A binder for this site on a hemerythrin HHE cation binding domain-containing protein from Maricaulis faces a mixed chemical problem. The surface is largely helical, and its nonpolar side chains lie among arginines. The nonpolar groups must be covered without stranding the neighboring charges away from water or a suitable partner.

The target sequence is MFQDVDAFDHDEQALFSALDTALQDGLASPTGRSAYHRAMAALDQLVEDREERLYSPLAADPLTRDYISRLDGQIHGVSGRIDILRTHIELGLMSASENHADLDASLLRLVRQLRARFRREAVLIPVYAGWLDRSANLTEAAL

The starting design, a 64-residue minibinder, is DFEAAKKIIWRLLDILLDELERVEESGGEDDDEEIEEIGKKMIYFARRLAEVLREEARDERRRR

Here is the predicted structure of the unmutated complex.
């Protein structure tokens, strides 16, 4: 149970470490581009995992469903902005864009949007922990 | 009353979530400190909600 909470933190740390490398080295450099692609692969995996392990169980429970619905509405807006920024960066990298400063600025905006998403998700982690503990206690009471 | 406590905490989190969105949308680069403070308050109340959930479960066990 506590291991799941720690795993959420570890996945997030790996993502932002790769993003920090991409920002530091820049998208004009091969190492910066490599770090960017690693970050996006990590993001895709993290989003899928959180949907399955965090959002879906809390959305199914009447106790937490209304808050998850409200939070999910805001996250959809942030996710749309993230998708636009990813598309812009990736098209720029493929089309041999000469304005790498513009792509680096877009990357900084992307990192800010990801931080906004995870600020909201960080609220869910204590709620999820409390929900897990409640579920375990009800199961033991039944025995 | 556990239902009242949960309802109050959810309402506070919802208000803070709206305020967070407003500050982020106003778009100032200098808003990071305000965003951080709102985030800390949200985490605090999320932890309070988790404790209410745990306390409710303990109380249900005693009544069985």
């Amino acid at each position: 149970m506590f291991q799941d909470v720690d795993a959420f933190d570890h996945d997030e740390q790996a993502l932002f470490s790769a993003l920090d490398t991409a920002l530091q080295d820049g998208l004009a450099s091969p190492t910066g581009r490599s770090a960017y692609h690693r970050a996006m692969a990590a993001l895709d995996q993290l989003v899928e995992d959180r949907e399955e392990r965090l959002y879906s169980p809390l959305a199914a429970d009447p106790l937490t469903r209304d808050y998850i619905s409200r939070l999910d509405g805001q996250i959809h807006g942030v996710s749309g902005r993230i998708d636009i920024l990813r598309t812009h960066i990736e098209l720029g990298l493929m089309s041999a864009s000469e304005n790498h400063a513009d792509l680096d600025a877009s990357l900084l905006r992307l990192v800010r949007q990801l931080r906004a998403r995870f600020r909201r998700e960080a609220v869910l982690i204590p709620v999820y922990a409390g929900w897990l503990d409640r579920s375990a206690n009800l199961t033991e009471a039944a025995l | 009353d556990f239902e009242a406590a949960k309802k109050i905490i959810w309402r506070l989190l919802d208000i803070l979530l709206d305020e967070l969105e407003r500050v982020e949308e106003s778009g100032g680069e200098d808003d990071d400190e305000e965003i951080e403070e709102i985030g800390k308050k949200m985490i605090y109340f999320a932890r309070r909600l988790a404790e209410v959930l745990r306390e409710e479960a303990r109380d249900e066990r005693r009544r069985r």

All structures and outcomes here come from computation, and no affinity is measured. Each mutant is compared with the parent, the best design up to that point.

The first mutant combines D14N, E36D, L53M and A57G. In the binder, Asp14 forms a salt bridge with target Arg70, and Glu36 has no steady partner. Leu53 lies against target Gly130, Trp131 and Arg134, and Ala57 against Arg134 and Asn137. The mutant is predicted to bind far more strongly and becomes the parent. Asn14 stays against Arg70, Asp36 remains free, Met53 also reaches target Val127, and Gly57 only grazes its neighbors. A flexible methionine beside a smaller residue may let the second helix settle better, but no single change can be credited.

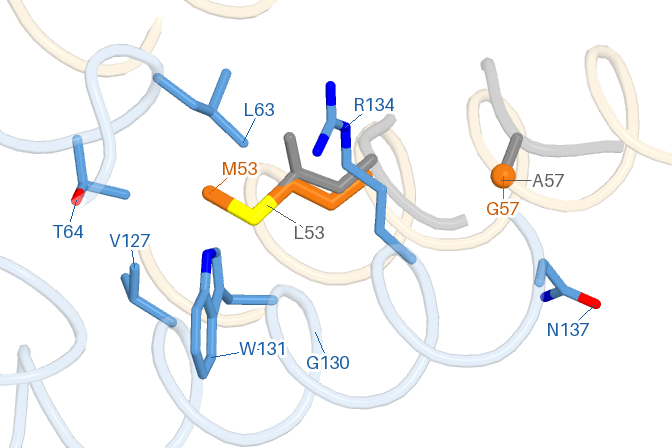
L53M and A57G near target Val127, Gly130, Trp131, Arg134 and Asn137, with old side chains gray, new ones orange and target residues blue. In every panel, a dashed line is a polar contact in that particular model; the text follows the consensus of the predictions, so the two can differ.

The next mutant carries L17Q, L20Y, E29D and I35W. Binder Leu17 sits among target Arg70, Leu71, Gln74 and Arg120. Leu20 touches Arg120, Ile35 touches Arg119, and Glu29 has no regular contact. All told, this mutant is predicted to bind more weakly and is set aside. Tyr20 and Trp35 keep the old partners, and Asp29 brushes target Arg112. Gln17 hydrogen bonds to target Tyr67 and Gln74 but leaves Leu71, and these bonds may not repay the lost nonpolar packing.

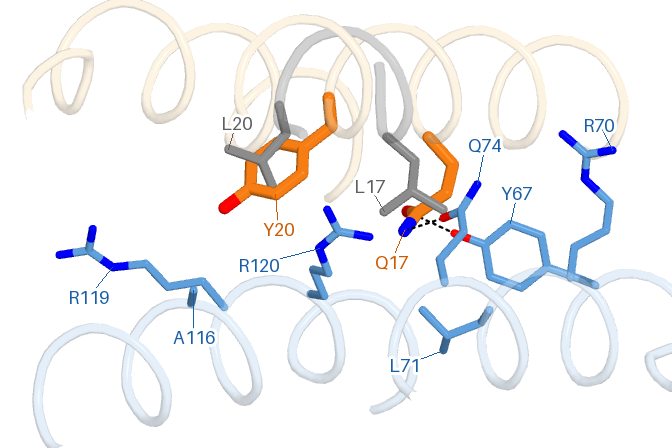
L17Q and L20Y with target Tyr67, Leu71, Gln74 and Arg120.

E24D shortens a binder glutamate that pairs with target Arg119 and Arg120. The change raises predicted affinity and is carried forward. Asp24 pairs only with Arg120, while binder Trp10 gains a hydrogen bond to the backbone of target Leu63 and Asn14 meets target Tyr67. The shorter acid may allow the first helix to seat better along its length.

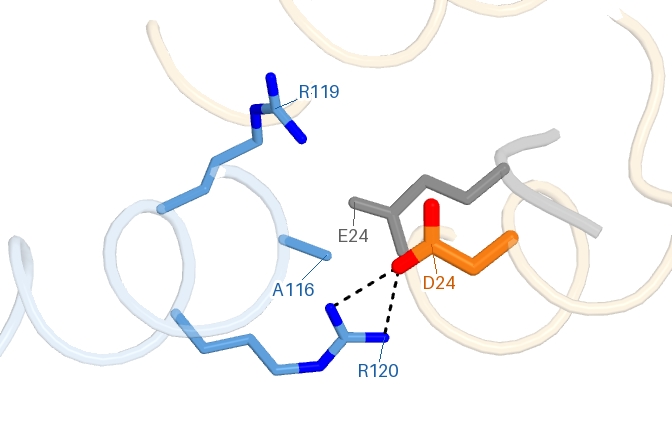
E24D beside target Arg119 and Arg120.

R47K exchanges basic residues where the binder rests on target Pro126. The computed outcome is a wash, so Arg47 stays. Lysine touches the same proline, suggesting that the hydrocarbon stem of either residue serves.

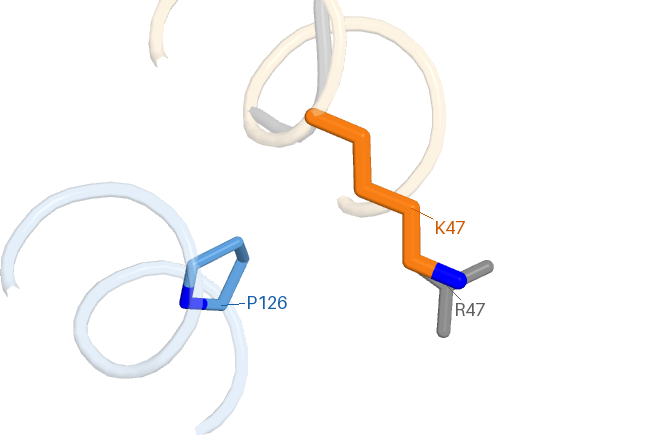
R47K beside target Pro126.

I43V trims a binder side chain lying on target Ala122 and Val123. It appears inconsequential for predicted binding and is not kept. Valine retains Ala122 but loses Val123, so that extra reach probably contributes little.

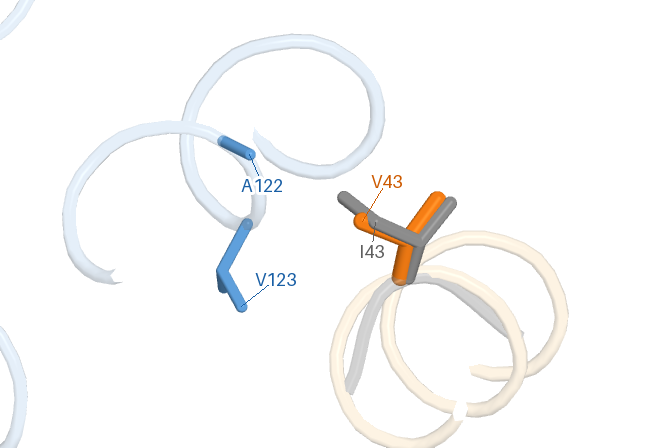
I43V with target Ala122 and Val123.

K6Y, L20I and R64S come together. Binder Lys6 touches target Leu63 near the like charge of Arg134, Leu20 lies on target Arg119 and Arg120, and Arg64 meets target Ala141. The mutant is expected to bind less strongly than the parent, which stands. Tyr6 and Ser64 keep the packing partners, but Ile20 loses Arg120 and binder Trp10 loses its hydrogen bond. These losses may outweigh any relief of charge repulsion.

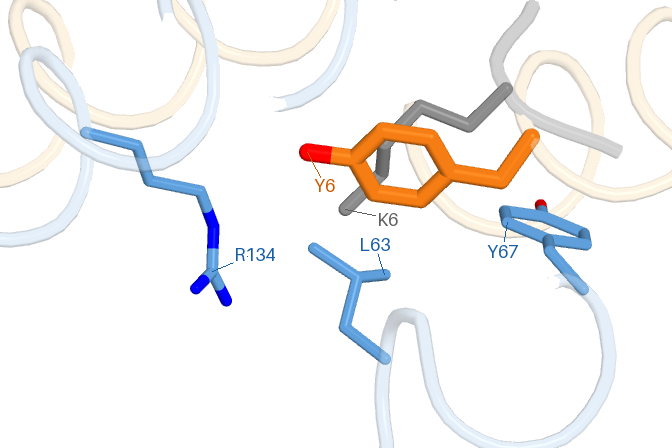
K6Y near target Leu63, Tyr67 and Arg134.

M53W enlarges the binder residue that now contacts target Leu63, Gly130, Trp131 and Arg134. Overall, predicted binding is far weaker, and Met53 stays. Trp53 reaches target Thr64 and Val127, but it loses Leu63, as do binder Lys6 and Trp10. The rigid indole probably fits poorly where methionine can bend, disturbing the contacts with the target's loop.

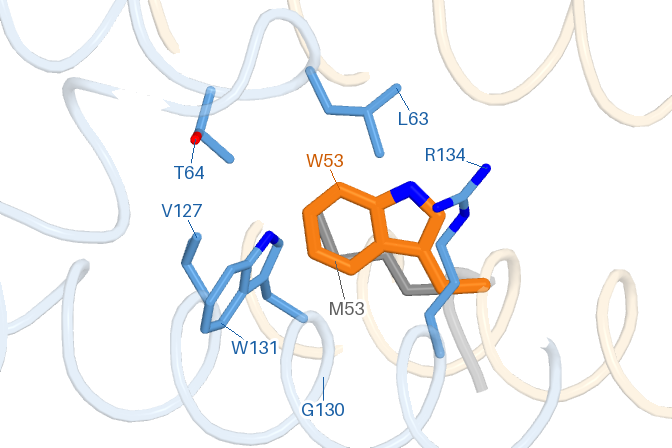
M53W among target Leu63, Thr64, Val127, Gly130, Trp131 and Arg134.

Another mutant joins N14I, E21R and A50I. Binder Asn14 lies on target Tyr67 and hydrogen bonds to Arg70, Glu21 touches target Gln74 and pairs with Arg120, and Ala50 grazes target Pro126 and Gly130. The changes sharply lower predicted affinity and are dropped. No reliable bound arrangement emerges, so new contacts cannot be described. Charge reversal opposite Arg120, a lost hydrogen bond and crowding at binder position 50 are all plausible causes.

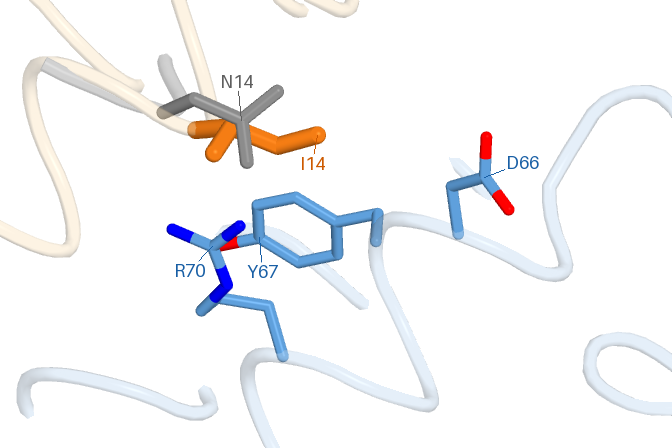
N14I near target Tyr67 and Arg70.

E21N, I43V and E56D follow. Binder Glu21 and Glu56 form salt bridges with target Arg120 and Arg134, respectively, and Ile43 covers Ala122 and Val123. The computed outcome is a large loss, and the parent stands. Asn21 keeps target Gln74 but has no salt bridge, Val43 touches only Ala122, and Asp56 keeps its ion pair without packing against Arg134. Since I43V alone makes little difference, suspicion falls on the glutamate replacements.

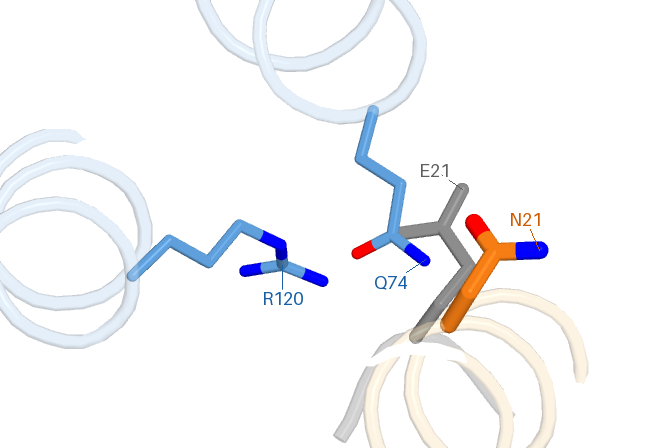
E21N with target Gln74 and Arg120.

L20H, E21R and M42L alter the binder's leucine on target Arg119 and Arg120, its glutamate paired with Arg120, and its methionine on target Val123. The combination appears highly detrimental to predicted binding and is discarded. The model cannot place this binder with confidence. A positive charge facing Arg120 is a likely contributor, although the other changes may share responsibility.

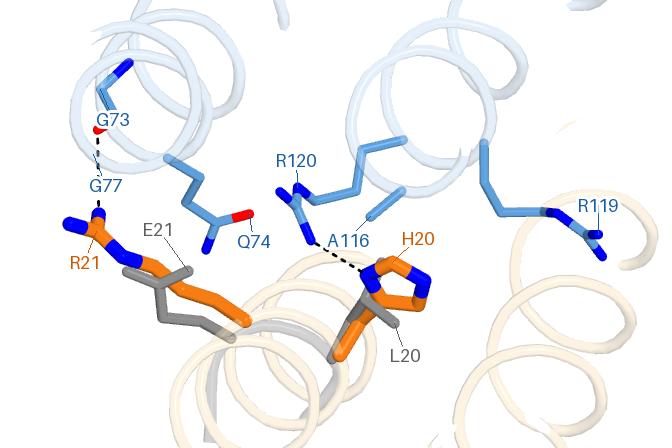
E21R and L20H near target Gln74, Arg119 and Arg120.

Next come N14G, D24E, R47E and A50G. Binder Asn14 contacts target Tyr67 and Arg70, Asp24 pairs with Arg120, Arg47 rests on Pro126, and Ala50 skims Pro126 and Gly130. The mutant is predicted to bind about as strongly as the parent, which is retained. Gly14 hydrogen bonds to Arg70 through its backbone, Glu24 pairs with both Arg119 and Arg120, and Glu47 and Gly50 keep the old contacts. Binder Trp10 loses its hydrogen bond but packs against target Leu63 and Val127. Because the reversal at position 24 undoes an earlier gain, the other changes may be compensating.

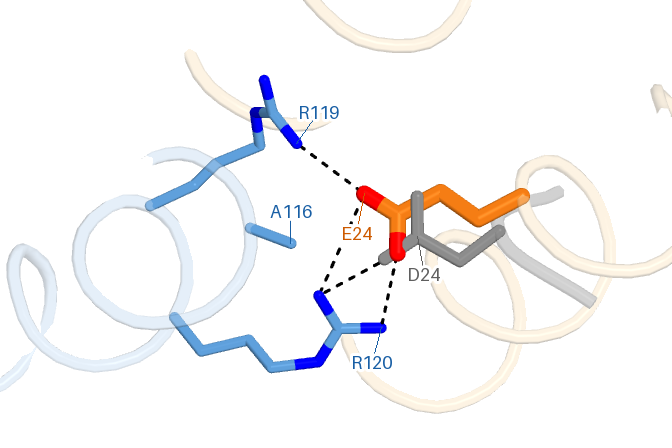
D24E beside target Arg119 and Arg120.

G39D, A46R, M53I and E60W all fall on the binder's second helix. Gly39 grazes target Arg119, Ala46 sits on Val123 and Pro126, Met53 lies among Leu63, Gly130, Trp131 and Arg134, and Glu60 touches Leu138. Taken together, they give much weaker predicted binding and are not kept. The binder shifts, leaving Ile53 against Pro126 alone. Asp39 presses on Arg119, Arg46 adds target Ala122, and Trp60 stays on Leu138. A long arginine in alanine's place, or a branched residue in methionine's, could force this movement.

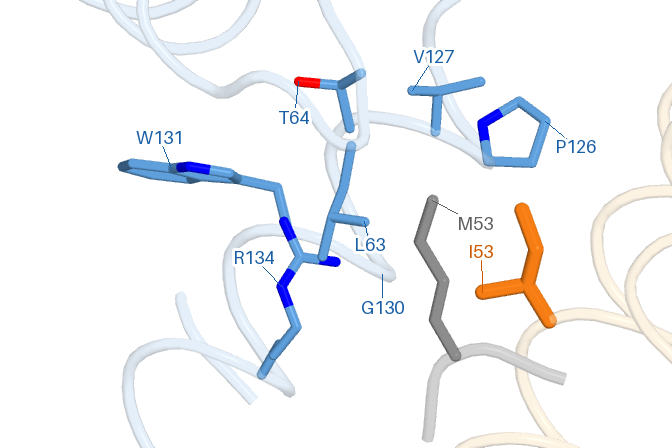
M53I with target Leu63, Pro126, Gly130, Trp131 and Arg134.

E60D shortens the binder glutamate resting on target Leu138. This lowers predicted affinity greatly, and Glu60 stays. Aspartate still touches Leu138, so the contacts do not explain the result. Its lower helix propensity, or a charge held closer to the leucine, might matter.

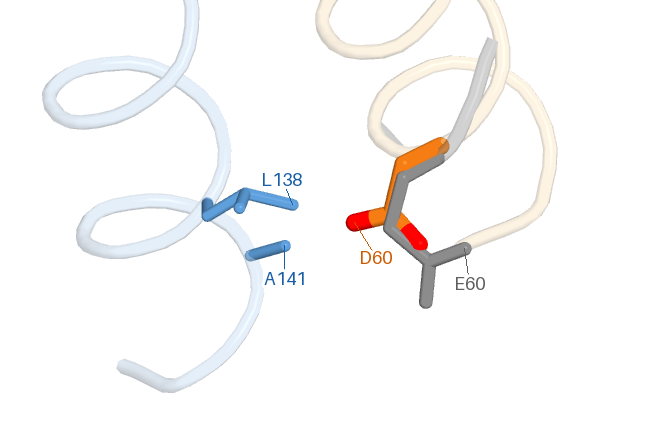
E60D near target Leu138 and Ala141.

D18T, L20E and G39Q are made together. Binder Asp18 pairs with target Arg70, Leu20 covers Arg119 and Arg120, and Gly39 lies just within reach of Arg119. The predicted outcome is a heavy loss, leaving the parent in place. Thr18 hydrogen bonds to Arg70, Glu20 forms a salt bridge with Arg120, and Gln39 bonds to the backbone of Arg119. Binder Leu17, however, loses target Leu71. The new polar contacts may not offset the lost packing and the ion pair surrendered at position 18.

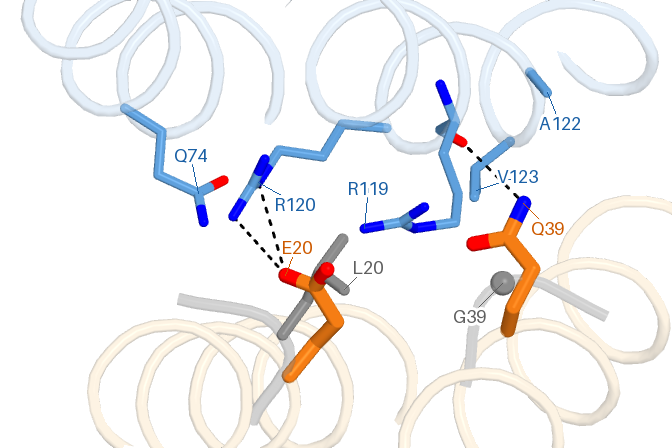
L20E and G39Q around target Arg119 and Arg120.

N14Y, L20A and L49K affect the binder's asparagine on target Tyr67 and Arg70, its leucine on Arg119 and Arg120, and a leucine that brushes target Val127. They appear very harmful to predicted binding and are dropped. No trustworthy model of the complex results. Added bulk at position 14, lost packing at 20 or a charge near Val127 could each contribute.

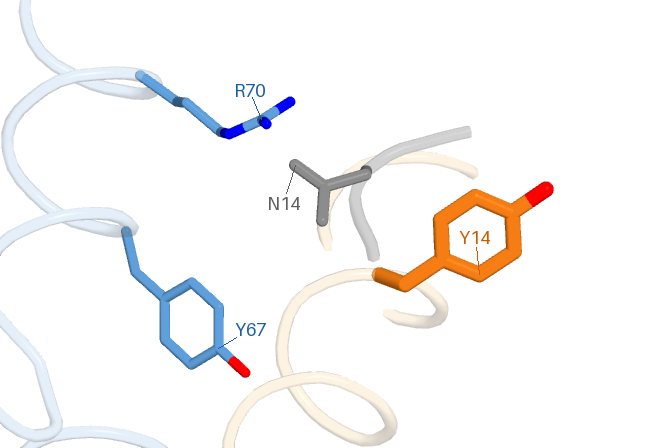
N14Y beside target Tyr67 and Arg70.

A further mutant carries D32E, I35M and G39A. Binder Asp32 has no steady partner, Ile35 lies on target Arg119, and Gly39 only skims it. This mutant is predicted to bind more strongly and becomes the parent. Glu32 forms a salt bridge with Arg119, while Met35 and Ala39 pack against it. The likely gain lies in pairing the arginine's charge while covering its stem, though the individual contributions are unresolved.

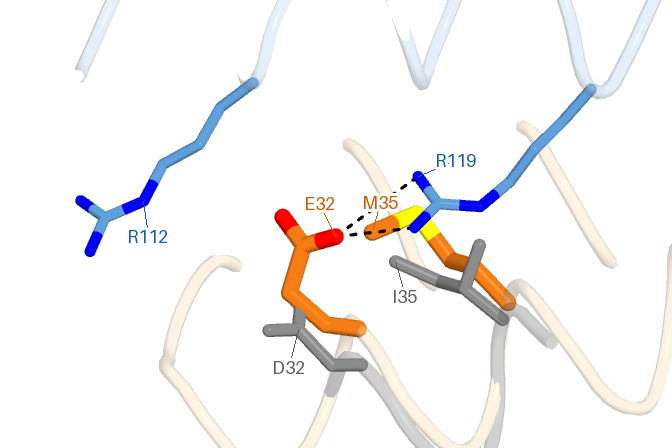
D32E and I35M with target Arg112 and Arg119.

E60T puts a small, uncharged residue in place of the binder glutamate on target Leu138. On balance, predicted binding is about the same, and Glu60 is kept. Threonine also touches Leu138. Neither charge nor length seems essential here, so shortness alone cannot explain the aspartate result.

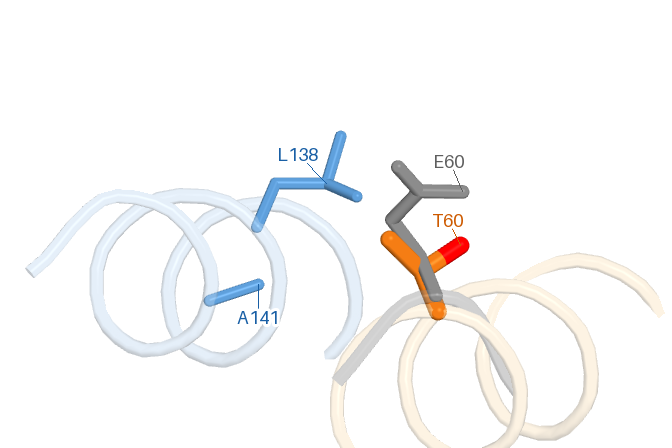
E60T near target Leu138 and Ala141.

The best design carries D14N, E24D, D32E, I35M, E36D, G39A, L53M and A57G. Its modelled interface is confident, and it is predicted to bind far better than the starting design.

Its sequence is DFEAAKKIIWRLLNILLDELERVDESGGEDDEEEMDEIAKKMIYFARRLAEVMREEGRDERRRR

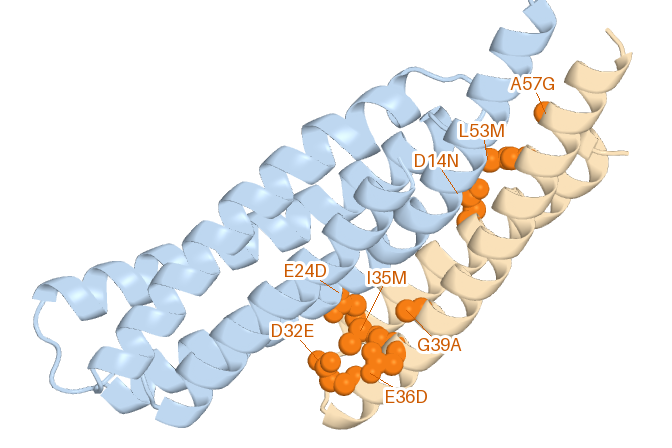
The final complex, with the target pale blue, the binder pale orange and side chains that differ from the start as orange spheres.

The predictions favor a binder that meets this target's arginines with both acids and nonpolar packing. Binder Asp18 pairs with target Arg70, Glu21 and Asp24 with Arg120, Glu32 and Asp36 with Arg119, and Glu56 with Arg134. Binder Leu20, Met35 and Ala39 cover target Arg119, while Leu17 reaches Leu71 and Trp10 lies against Tyr67 and the neighboring loop. Flexible methionine is favored at binder position 53, over target Gly130 and Trp131, with small residues at 46, 50 and 57. Position 14 accommodates asparagine or, alongside other changes, glycine. Positions 43 and 47 tolerate conservative changes, and 60 accepts glutamate or threonine.

The clearest things to avoid in the binder are tryptophan at 53 and aspartate at 60, each unfavorable on its own. Replacing Leu17 or Leu20, removing the acid at 21 and adding bulk at 14 or 39 also look unfavorable, although that evidence comes only from combined changes.